Client: How does an antibody grip a surface that mixes acidic and basic side chains with polar groups and bare backbone, all of which water already solvates well? That is the problem at this site on a helix-turn-helix domain containing protein from Actinomycetes.

The target sequence is: MPRWESDAQGRLERAALDLFETQGFEGTAVAQIADAAGLKERSFYRYFPDKREVLFAGNELEAHLVAQVEAADPDVTPIEALLTALGTAEGIFRPREFLRRRGRVIAANPALPSAI

The starting antibody Fv is: VH: QVQLQQSDAELVKPGASVKISCKASGYDFTAFAMHWAKQKPEQGLEWIGYIRPYYGTAKYNEKFKGKATLTADKSSSTAYMQLNSLTSEDSAVYFCKRVLPDHWGQGTTLTVSS VL: DIQMTQSPASLSVSVGETVTITCRASENIRSTLAWYQQKQGKSPQLLVYAADKLADGVPSRFSGSGSGTQYSLKINSLQSEDFGSYYCQHHYTPPFTFGGGTRLEIK

Folding the sequences together gives this model.
Amino acid sequence: MPRWESDAQGRLERAALDLFETQGFEGTAVAQIADAAGLKERSFYRYFPDKREVLFAGNELEAHLVAQVEAADPDVTPIEALLTALGTAEGIFRPREFLRRRGRVIAANPALPSAI
Amino acid sequence: QVQLQQSDAELVKPGASVKISCKASGYDFTAFAMHWAKQKPEQGLEWIGYIRPYYGTAKYNEKFKGKATLTADKSSSTAYMQLNSLTSEDSAVYFCKRVLPDHWGQGTTLTVSS
Amino acid sequence: DIQMTQSPASLSVSVGETVTITCRASENIRSTLAWYQQKQGKSPQLLVYAADKLADGVPSRFSGSGSGTQYSLKINSLQSEDFGSYYCQHHYTPPFTFGGGTRLEIK
């Protein structure tokens, strides 16, 4: 089982996304996310400064991977460079479908900046 | 230009079933739950439940379990609510809605008459 | 189930007056409260979400406040288009119950 799927941060991220899809980003309280994840509200703030940052977890790795693909050897396709980097990226497993769901929530919420 | 277009008003007999539709456009139908509410004249609004189209899973107000069945067709971006064993107490306007960004269908009037 | 007690049930006021409508939740709903306005024969329209955030296009004479179990909608300097019915609804835990409504009528 990937660490993200079983740990507290992963539970918070999944609970938040479920709630955002059910009742909207702006209508979801941090306490509500914590409750759904089986945690106290205070525990949320150990991982995220606010509920917005839940939607952007792990983006620093993305920026690094983009930079590596842009600098990659011409003999390697961008997808090959990305897959190699992901294969060595320890500690962050977010299913592609989960990332797609995050993108849809961001795109549909005018209070949030465009992700890309 | 999000739009939730509901099916036309229904006049039905007690004991029958009816299926009300709510066709979504202007947004990704699978990204948000579709909620349903009932409004009788002079009795205000009651929350019935929601359907999550991506998963095909529904959550119900216990009051409406057995009365209402919520489904969704992802290919047509349409949510459905079936009401069973109709009585005069089911005569109401029924709304579909998305919560935040907020949008409501125009309402479907159901009249149950002998 | 979380019960929403809304008051008053009806109110007769004049244009230009200030109105306050209240909702009390039977449990802490952590500000997951919305206010809706419904004109006769129309669908409800969102005024306030998250207890105190104004929906897009809603005039600034409307404001929401409160936390925990006690919430209020205030309408300053009432206009003729503000008459109608008002409902609160929470989104904390299902069922997402509505308040009983407030009918705002012209005196």
């Amino acid at each position: 089982m990937p660490r993200w799927e079983s740990d507290a941060q992963g539970r918070l991220e999944r609970a938040a996304l479920d709630l955002f899809e059910t009742q909207g980003f702006e209508g979801t309280a941090v306490a509500q996310i914590a409750d759904a994840a089986g945690l106290k509200e205070r525990s949320f703030y150990r991982y995220f400064p606010d509920k917005r940052e839940v939607l952007f977890a792990g983006n620093e790795l993305e920026a690094h991977l983009v930079a590596q693909v842009e600098a990659a050897d011409p003999d390697v396709t961008p997808i090959e460079a990305l897959l190699t980097a992901l294969g060595t990226a320890e500690g962050i497993f977010r299913p592609r479908e989960f990332l797609r769901r995050r993108g849809r929530v961001i795109a549909a919420n005018p209070a949030l900046p465009s992700a890309i | 230009q999000v739009q939730l277009q509901q099916s036309d008003a229904e006049l039905v007999k007690p004991g029958a079933s009816v299926k009300i539709s709510c066709k979504a456009s202007g947004y990704d139908f699978t990204a948000f739950a579709m909620h349903w509410a009932k409004q009788k004249p002079e009795q205000g609004l009651e929350w019935i439940g929601y359907i999550r189209p991506y998963y095909g899973t529904a959550k119900y107000n216990e009051k409406f379990k057995g009365k209402a069945t919520l489904t969704a067709d992802k290919s047509s971006s349409t949510a459905y609510m079936q009401l069973n064993s109709l009585t005069s107490e089911d005569s109401a306007v029924y709304f579909c809605k998305r919560v935040l960004p907020d949008h409501w269908g125009q309402g479907t009037t159901l009249t149950v008459s002998s | 189930d979380i019960q929403m007690t809304q008051s008053p049930a009806s109110l007769s006021v004049s244009v230009g007056e200030t109105v306050t409508i209240t909702c009390r939740a039977s449990e802490n709903i952590r500000s997951t409260l919305a206010w809706y306005q419904q004109k006769q024969g129309k669908s409800p329209q969102l005024l306030v979400y998250a207890a105190d955030k104004l929906a897009d296009g809603v005039p600034s004479r409307f404001s929401g406040s409160g936390s925990g179990t006690q919430y209020s909608l205030k309408i300053n300097s009432l206009q003729s288009e503000d008459f109608g019915s008002y409902y609160c609804q929470h989104h904390y835990t299902p069922p997402f119950t509505f308040g009983g409504g407030t009918r705002l009528e012209i005196k």

Consultant: Any polar group it buries generally needs a new partner. All the structures and outcomes I describe are computed predictions, not laboratory measurements. Numbering is sequential along each chain. We call binder residues heavy-chain or light-chain, and residues without that label belong to the target.

Client: What happens with heavy-chain Y50S plus light-chain R30E and Y92F? Heavy-chain Tyr50 rests on Thr22. Light-chain Arg30 touches target Ala31 and pairs with Glu41, while light-chain Tyr92 hydrogen-bonds to Asp35 and, through its backbone, to Gln32.

Consultant: The modelled interaction gets far weaker, and no reliable pose emerges. Putting an acid near Glu41 plausibly turns attraction into repulsion, but the other substitutions could share the blame.

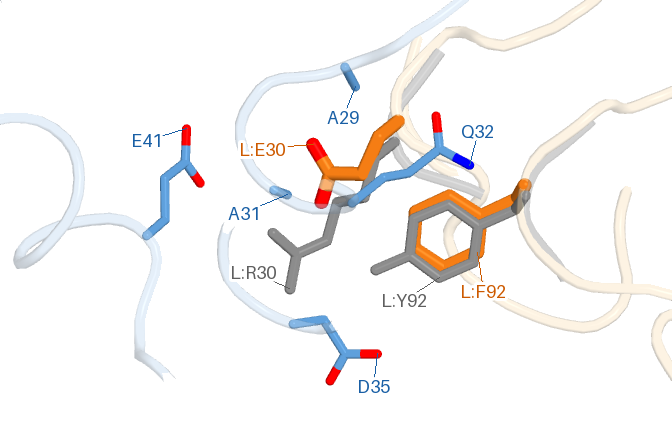
Light-chain Y92F and R30E near target Ala31, Gln32, Asp35 and Glu41, with old side chains gray, new ones orange and target residues blue. The close-ups each come from a single predicted structure, whose polar contacts are dashed; the text goes by what most predictions agree on, which may be fewer bonds.

Client: And heavy-chain L100R with P101E? The leucine lies against Glu26, and the proline grazes Ala108.

Consultant: That design is far inferior to the start by the score. The arginine meets Gly27, the new glutamate contacts Glu26 and bonds to its backbone, and light-chain Arg30 loses its salt bridge to Glu41. Bringing acids together may cost more than the hydrogen bond returns.

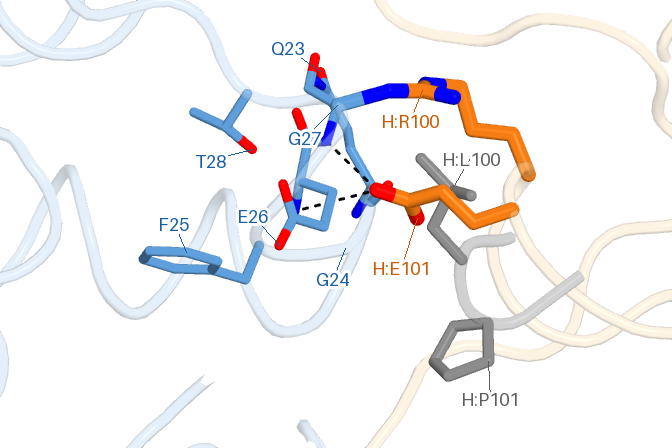
Heavy-chain L100R and P101E by target Glu26 and Gly27, with the old binder laid onto the new pose.

Client: Take heavy-chain Y50H with light-chain Y49S and Y92K. Those tyrosines contact Thr22, Glu26, and Gln32 with Asp35, respectively.

Consultant: The predicted effect is strongly negative. The histidine hardly reaches Thr22, the serine still touches Glu26, and the lysine keeps only the backbone bond to Gln32. Fresh packing elsewhere, on Thr22, Gly24 and Gln32, apparently cannot compensate.

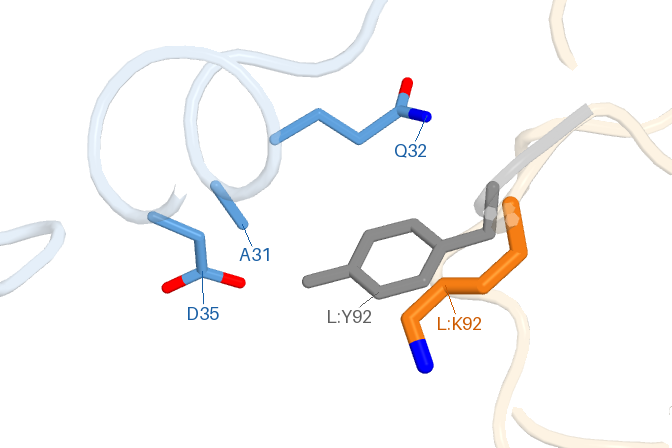
Light-chain Y92K beside target Ala31, Gln32 and Asp35.

Client: What about heavy-chain Y55A with light-chain R30T and T32R? The tyrosine hydrogen-bonds to Arg101, the original arginine pairs with Glu41, and light-chain Thr32 skims Gly27, Ala29 and Gln32.

Consultant: They are predicted to destabilize the complex greatly, so the start remains the incumbent. The pose is too uncertain to read. Lost polar partners or crowding by the new arginine could be responsible.

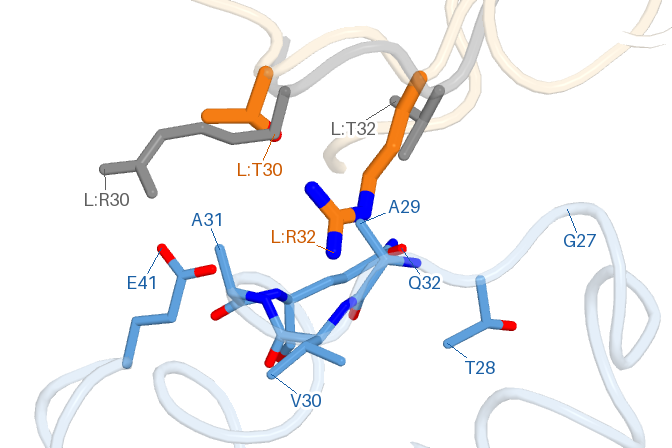
Light-chain T32R and R30T near target Gly27, Ala29, Gln32 and Glu41, with the variant laid onto the earlier design's pose.

Client: How about heavy-chain L100S and light-chain H91S? The leucine leans on Glu26, and the histidine's backbone bonds to Gln23 and Gln32.

Consultant: The modelled interaction gets stronger, and this design becomes the incumbent. Heavy-chain Ser100 sits against Gly24 and hydrogen-bonds to Glu26, Asn109 and the Phe25 backbone. Light-chain Ser91 keeps the earlier bonds and adds one to the Gly27 backbone, while heavy-chain Val99 gains contact with Gly24. Small hydroxyl side chains seem suited to this loop, whose glycines leave the backbone accessible, though neither substitution can take sole credit.

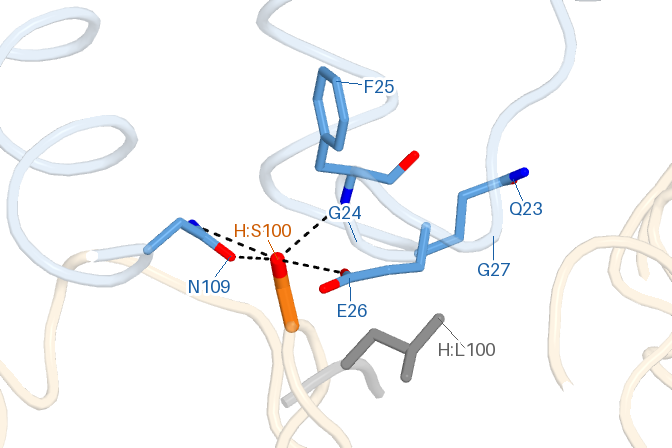
Heavy-chain L100S among target Gly24, Phe25, Glu26 and Asn109.

Client: From there, consider heavy-chain A33Y and R98Y with light-chain Y49G. The alanine touches Thr22 and bonds backbone to backbone with Glu21, the arginine brushes Ala108, and the old tyrosine meets Glu26.

Consultant: This set is predicted to be very harmful, and it yields no trustworthy pose. One possibility is that a tyrosine ring cannot fit where the alanine lets the backbones approach so closely.

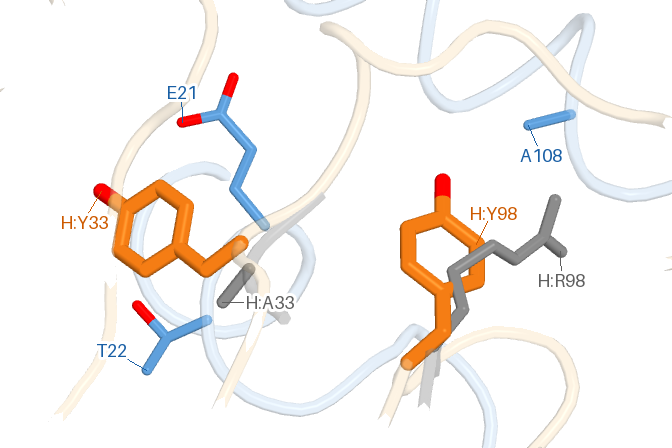
Heavy-chain A33Y and R98Y with target Glu21, Thr22 and Ala108.

Client: What do heavy-chain A31S and R52Q do? The alanine touches Arg104. The arginine forms salt bridges with Asp18 and Glu21 and contacts Thr22, but lies near the similarly charged Arg101.

Consultant: The design is inferior by the score. The serine adds a hydrogen bond to Arg104, but the glutamine holds no lasting contact, and heavy-chain Ser100 loses its Gly24 packing and Glu26 bond. I infer that pairing with the acids outweighs any repulsion from Arg101.

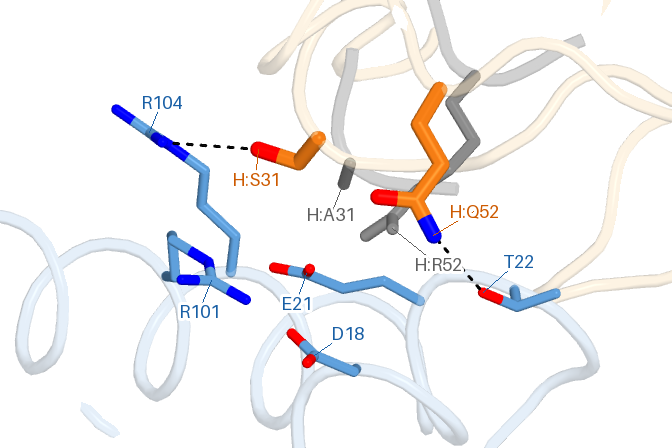
Heavy-chain R52Q and A31S near target Asp18, Glu21, Arg101 and Arg104.

Client: And heavy-chain A33T and Y54A with light-chain Y92T? Heavy-chain Ala33 adjoins Glu21 and Thr22, heavy-chain Tyr54 now lies on Arg104, and light-chain Tyr92 engages Gln32 and Asp35.

Consultant: The modelled interaction gets much weaker. With no dependable pose, contacts cannot say why, although threonine's branch might crowd the close backbone approach to Glu21.

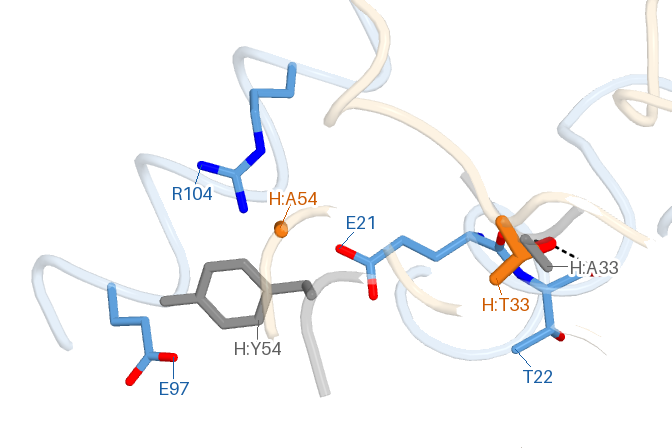
Heavy-chain A33T and Y54A with target Glu21, Thr22, Glu97 and Arg104.

Client: Suppose the heavy chain takes F32L, Y50D and R52F. The original phenylalanine contacts Glu21, Val105 and Ala108, the tyrosine covers Thr22, and the arginine pairs with Asp18 and Glu21.

Consultant: The predicted effect is sharply negative. The leucine keeps Glu21 and Ala108, the aspartate finds no steady partner, and the new phenylalanine merely rests on Glu21. Heavy-chain Ser100 also loses its bonds to Phe25 and Asn109. Removing a positive charge and adding a negative one probably suits this acidic patch poorly.

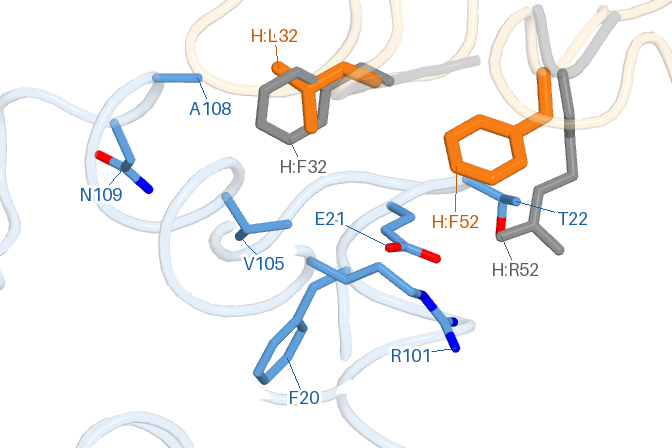
Heavy-chain F32L and R52F near target Glu21, Thr22, Val105 and Ala108.

Client: What if heavy-chain R52Q comes with S100L? That replaces the partner of Asp18 and Glu21, and the serine bonded to Phe25, Glu26 and Asn109.

Consultant: The pair is predicted to destabilize the complex. The glutamine scarcely reaches Glu21, and the leucine touches Glu26 without hydrogen bonding. The missing polar contacts are a likely cause, although packing on Glu21, Gly24 and Val105 also recedes.

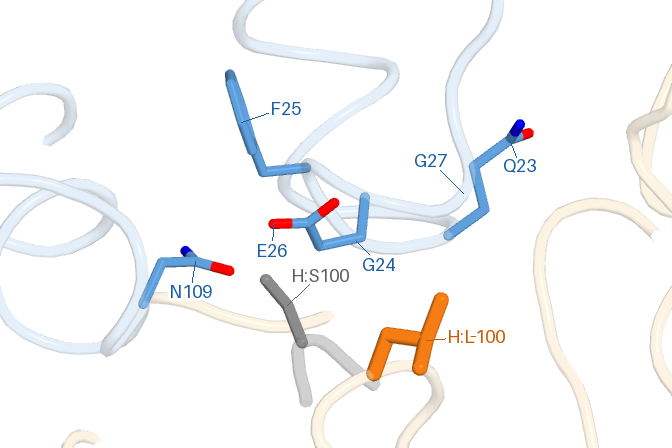
Heavy-chain S100L beside target Gly24, Phe25, Glu26 and Asn109.

Client: How does light-chain Y49F fare alone? This framework tyrosine sits against Glu26.

Consultant: It is predicted to be harmless, with no clear gain, so the incumbent keeps tyrosine. Phenylalanine makes the same contact, suggesting that the hydroxyl contributes little.

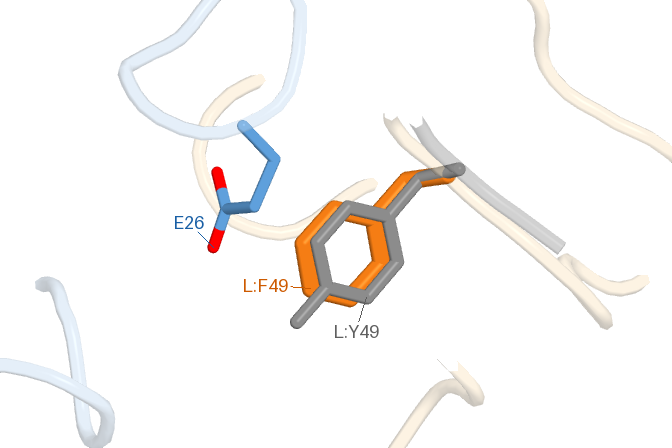
Light-chain Y49F next to target Glu26.

Client: Consider heavy-chain T30N with light-chain S91G and Y92T. The original threonine just brushes Arg104, the serine bonds to the Gly27 backbone, and the tyrosine contacts Gln32 and Asp35.

Consultant: By the score, that is far inferior. The asparagine has no persistent contact. Both light-chain positions keep the bonds made by their own backbones, but the Gly27 and Asp35 bonds and the tyrosine's packing disappear. Losing the serine hydroxyl may matter, as may glycine's flexibility.

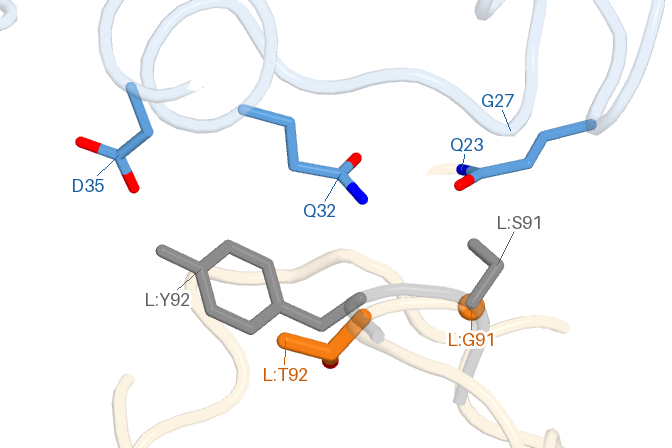
Light-chain S91G and Y92T with target Gln23, Gly27, Gln32 and Asp35.

Client: What about heavy-chain Y54L, where the tyrosine lies along Arg104?

Consultant: It is predicted to stabilize the complex and is carried forward. The leucine settles against Arg101 instead. Heavy-chain Arg98 gains a hydrogen bond to the Ala108 backbone, and the backbone of heavy-chain Ser100 gains one to Asn109. Arginine has a hydrocarbon stem that leucine can pack against, and the smaller side chain may let neighbouring loops sit closer.

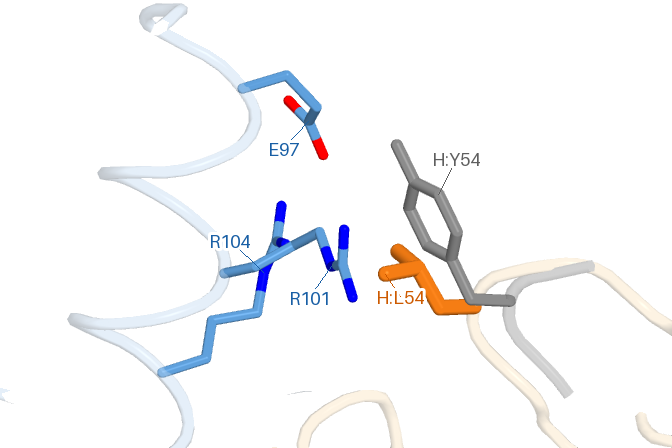
Heavy-chain Y54L among target Glu97, Arg101 and Arg104.

Client: And heavy-chain D28E? The aspartate touches Arg104.

Consultant: The predicted effect is about neutral, and the incumbent stays. Glutamate touches Arg104 too, so either length of acid seems acceptable beside that flexible side chain.

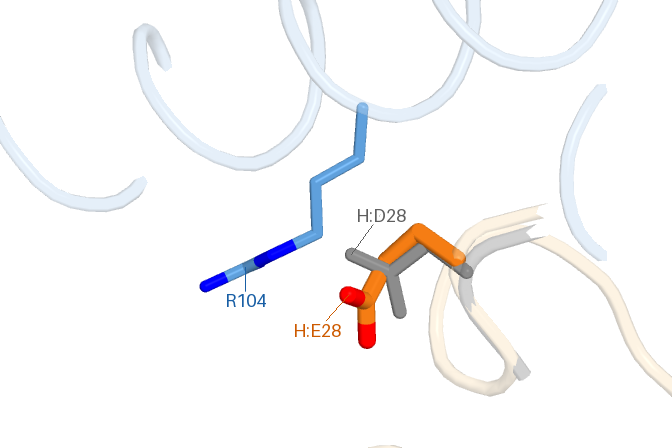
Heavy-chain D28E beside target Arg104.

Client: Take heavy-chain F32L and M34I with light-chain Y92S. The phenylalanine contacts Glu21, Val105 and Ala108, the methionine has no regular target partner, and the tyrosine engages Gln32 and Asp35.

Consultant: This design is superior by the score and becomes the incumbent. The leucine only skims its target neighbours, the isoleucine makes no steady contact, and the serine retains just the backbone bond to Gln32. Light-chain Phe96 gains packing on Gln23, while heavy-chain Ser100 loses its backbone bond to Asn109. These contacts do not readily explain the gain. They do suggest that losing the tyrosine's Asp35 bond is not enough to explain the earlier setbacks.

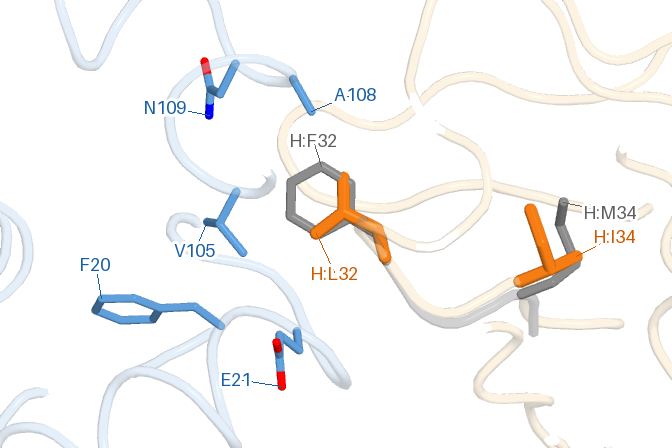
Heavy-chain F32L and M34I with target Phe20, Glu21, Val105 and Ala108.

Client: What comes of heavy-chain L54K and light-chain S91V? The leucine rests on Arg101, and the serine both touches Gly27 and bonds to its backbone.

Consultant: Together they are predicted to be very harmful. The lysine puts positive charge near Arg104, and the valine touches Gly27 but cannot replace the hydroxyl's bond. Heavy-chain Ser100 trades its Phe25 and Asn109 bonds for one to the Glu26 backbone. Repulsion and poorer bonding to the loop may both contribute.

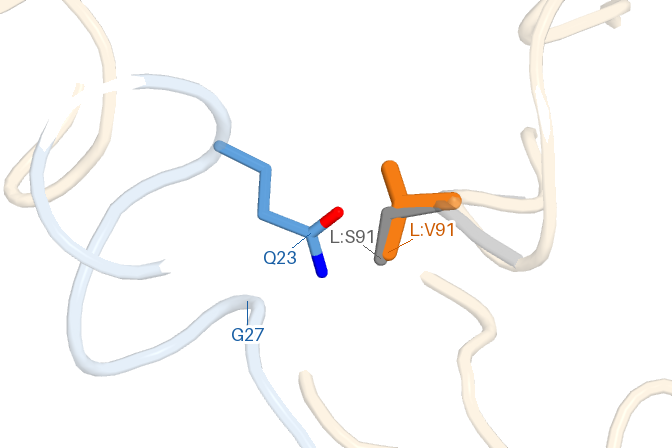
Light-chain S91V near target Gln23 and Gly27.

Client: How about heavy-chain A31S and S100L with light-chain S92Y? The alanine meets Arg104, heavy-chain Ser100 bonds to Phe25, Glu26 and Asn109, and the backbone of light-chain Ser92 bonds to Gln32.

Consultant: The modelled interaction gets far weaker. The new serine still meets Arg104, and the tyrosine recovers its Gln32 packing and Asp35 bond. However, the leucine only lies against Glu26, and heavy-chain Arg98 loses its Ala108 bond. I suspect the missing hydrogen bonds of heavy-chain Ser100, though that substitution is not isolated.

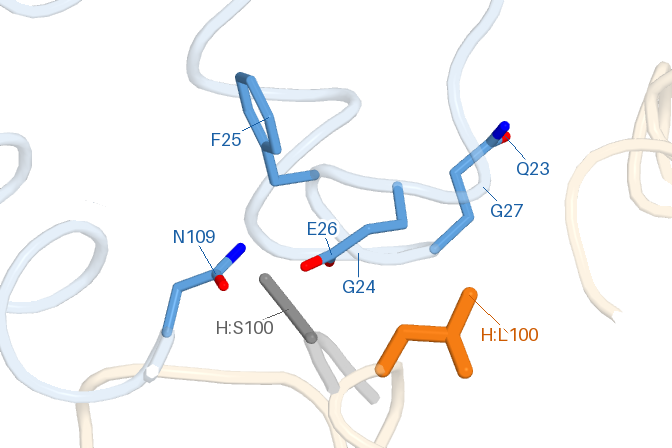
Heavy-chain S100L with target Gly24, Phe25, Glu26 and Asn109.

Client: And heavy-chain Y27V? That tyrosine makes only glancing contact with Ala108.

Consultant: The predicted effect is large and negative. The valine has no steady target contact, and the losses spread: heavy-chain Asp28 no longer packs against Arg104, heavy-chain Arg98 loses its Ala108 bond, and heavy-chain Pro101 its Asn109 packing. The ring may brace the binder's own loops, so little target contact need not mean little importance.

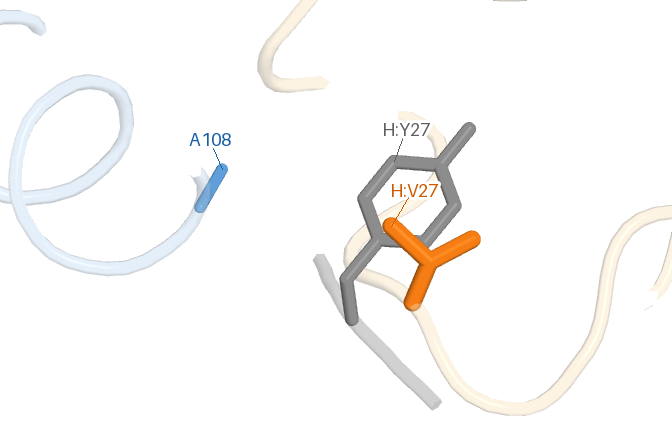
Heavy-chain Y27V near target Ala108.

Client: Which design comes out best overall?

Consultant: The one carrying heavy-chain F32L, M34I, Y54L and L100S with light-chain H91S and Y92S. It is far superior to the start by the score, and its interface is predicted with confidence.

Its sequence is: VH: QVQLQQSDAELVKPGASVKISCKASGYDFTALAIHWAKQKPEQGLEWIGYIRPLYGTAKYNEKFKGKATLTADKSSSTAYMQLNSLTSEDSAVYFCKRVSPDHWGQGTTLTVSS VL: DIQMTQSPASLSVSVGETVTITCRASENIRSTLAWYQQKQGKSPQLLVYAADKLADGVPSRFSGSGSGTQYSLKINSLQSEDFGSYYCQHSSTPPFTFGGGTRLEIK

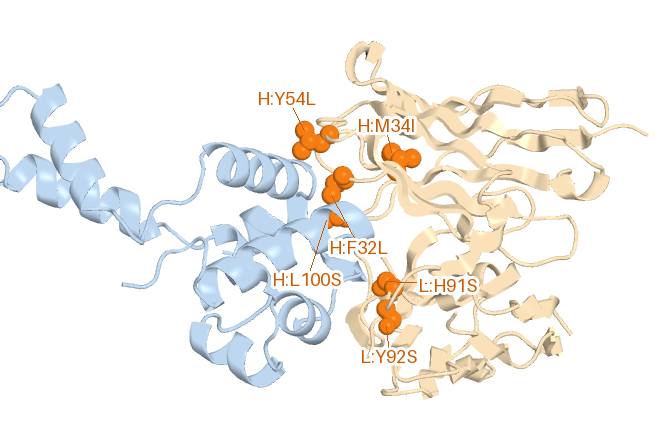
The whole final complex, with the target pale blue, the binder pale orange and side chains that differ from the start as orange spheres.

Client: So what does this target want from a binder?

Consultant: The predictions favor small hydrogen-bonding side chains against the loop from Gly24 to Gly27, namely serines at heavy-chain 100 and light-chain 91. On the adjoining helix, they favor heavy-chain Arg52 facing Asp18 and Glu21, with compact heavy-chain Ala33 and aromatic heavy-chain Tyr50 against Thr22. Those preferences are inferred from combined substitutions.

Single substitutions support leucine at heavy-chain 54, beside Arg101, and keeping heavy-chain Tyr27. They allow either acid at heavy-chain 28, and tyrosine or phenylalanine at light-chain 49. Light-chain 92 reaches Gln32 through its backbone and can be serine, at least alongside heavy-chain F32L and M34I.

The predictions lean against acids facing the target's acids, lysine near Arg104, extra bulk at heavy-chain 33, and giving up the hydroxyls that bond to the target's loop.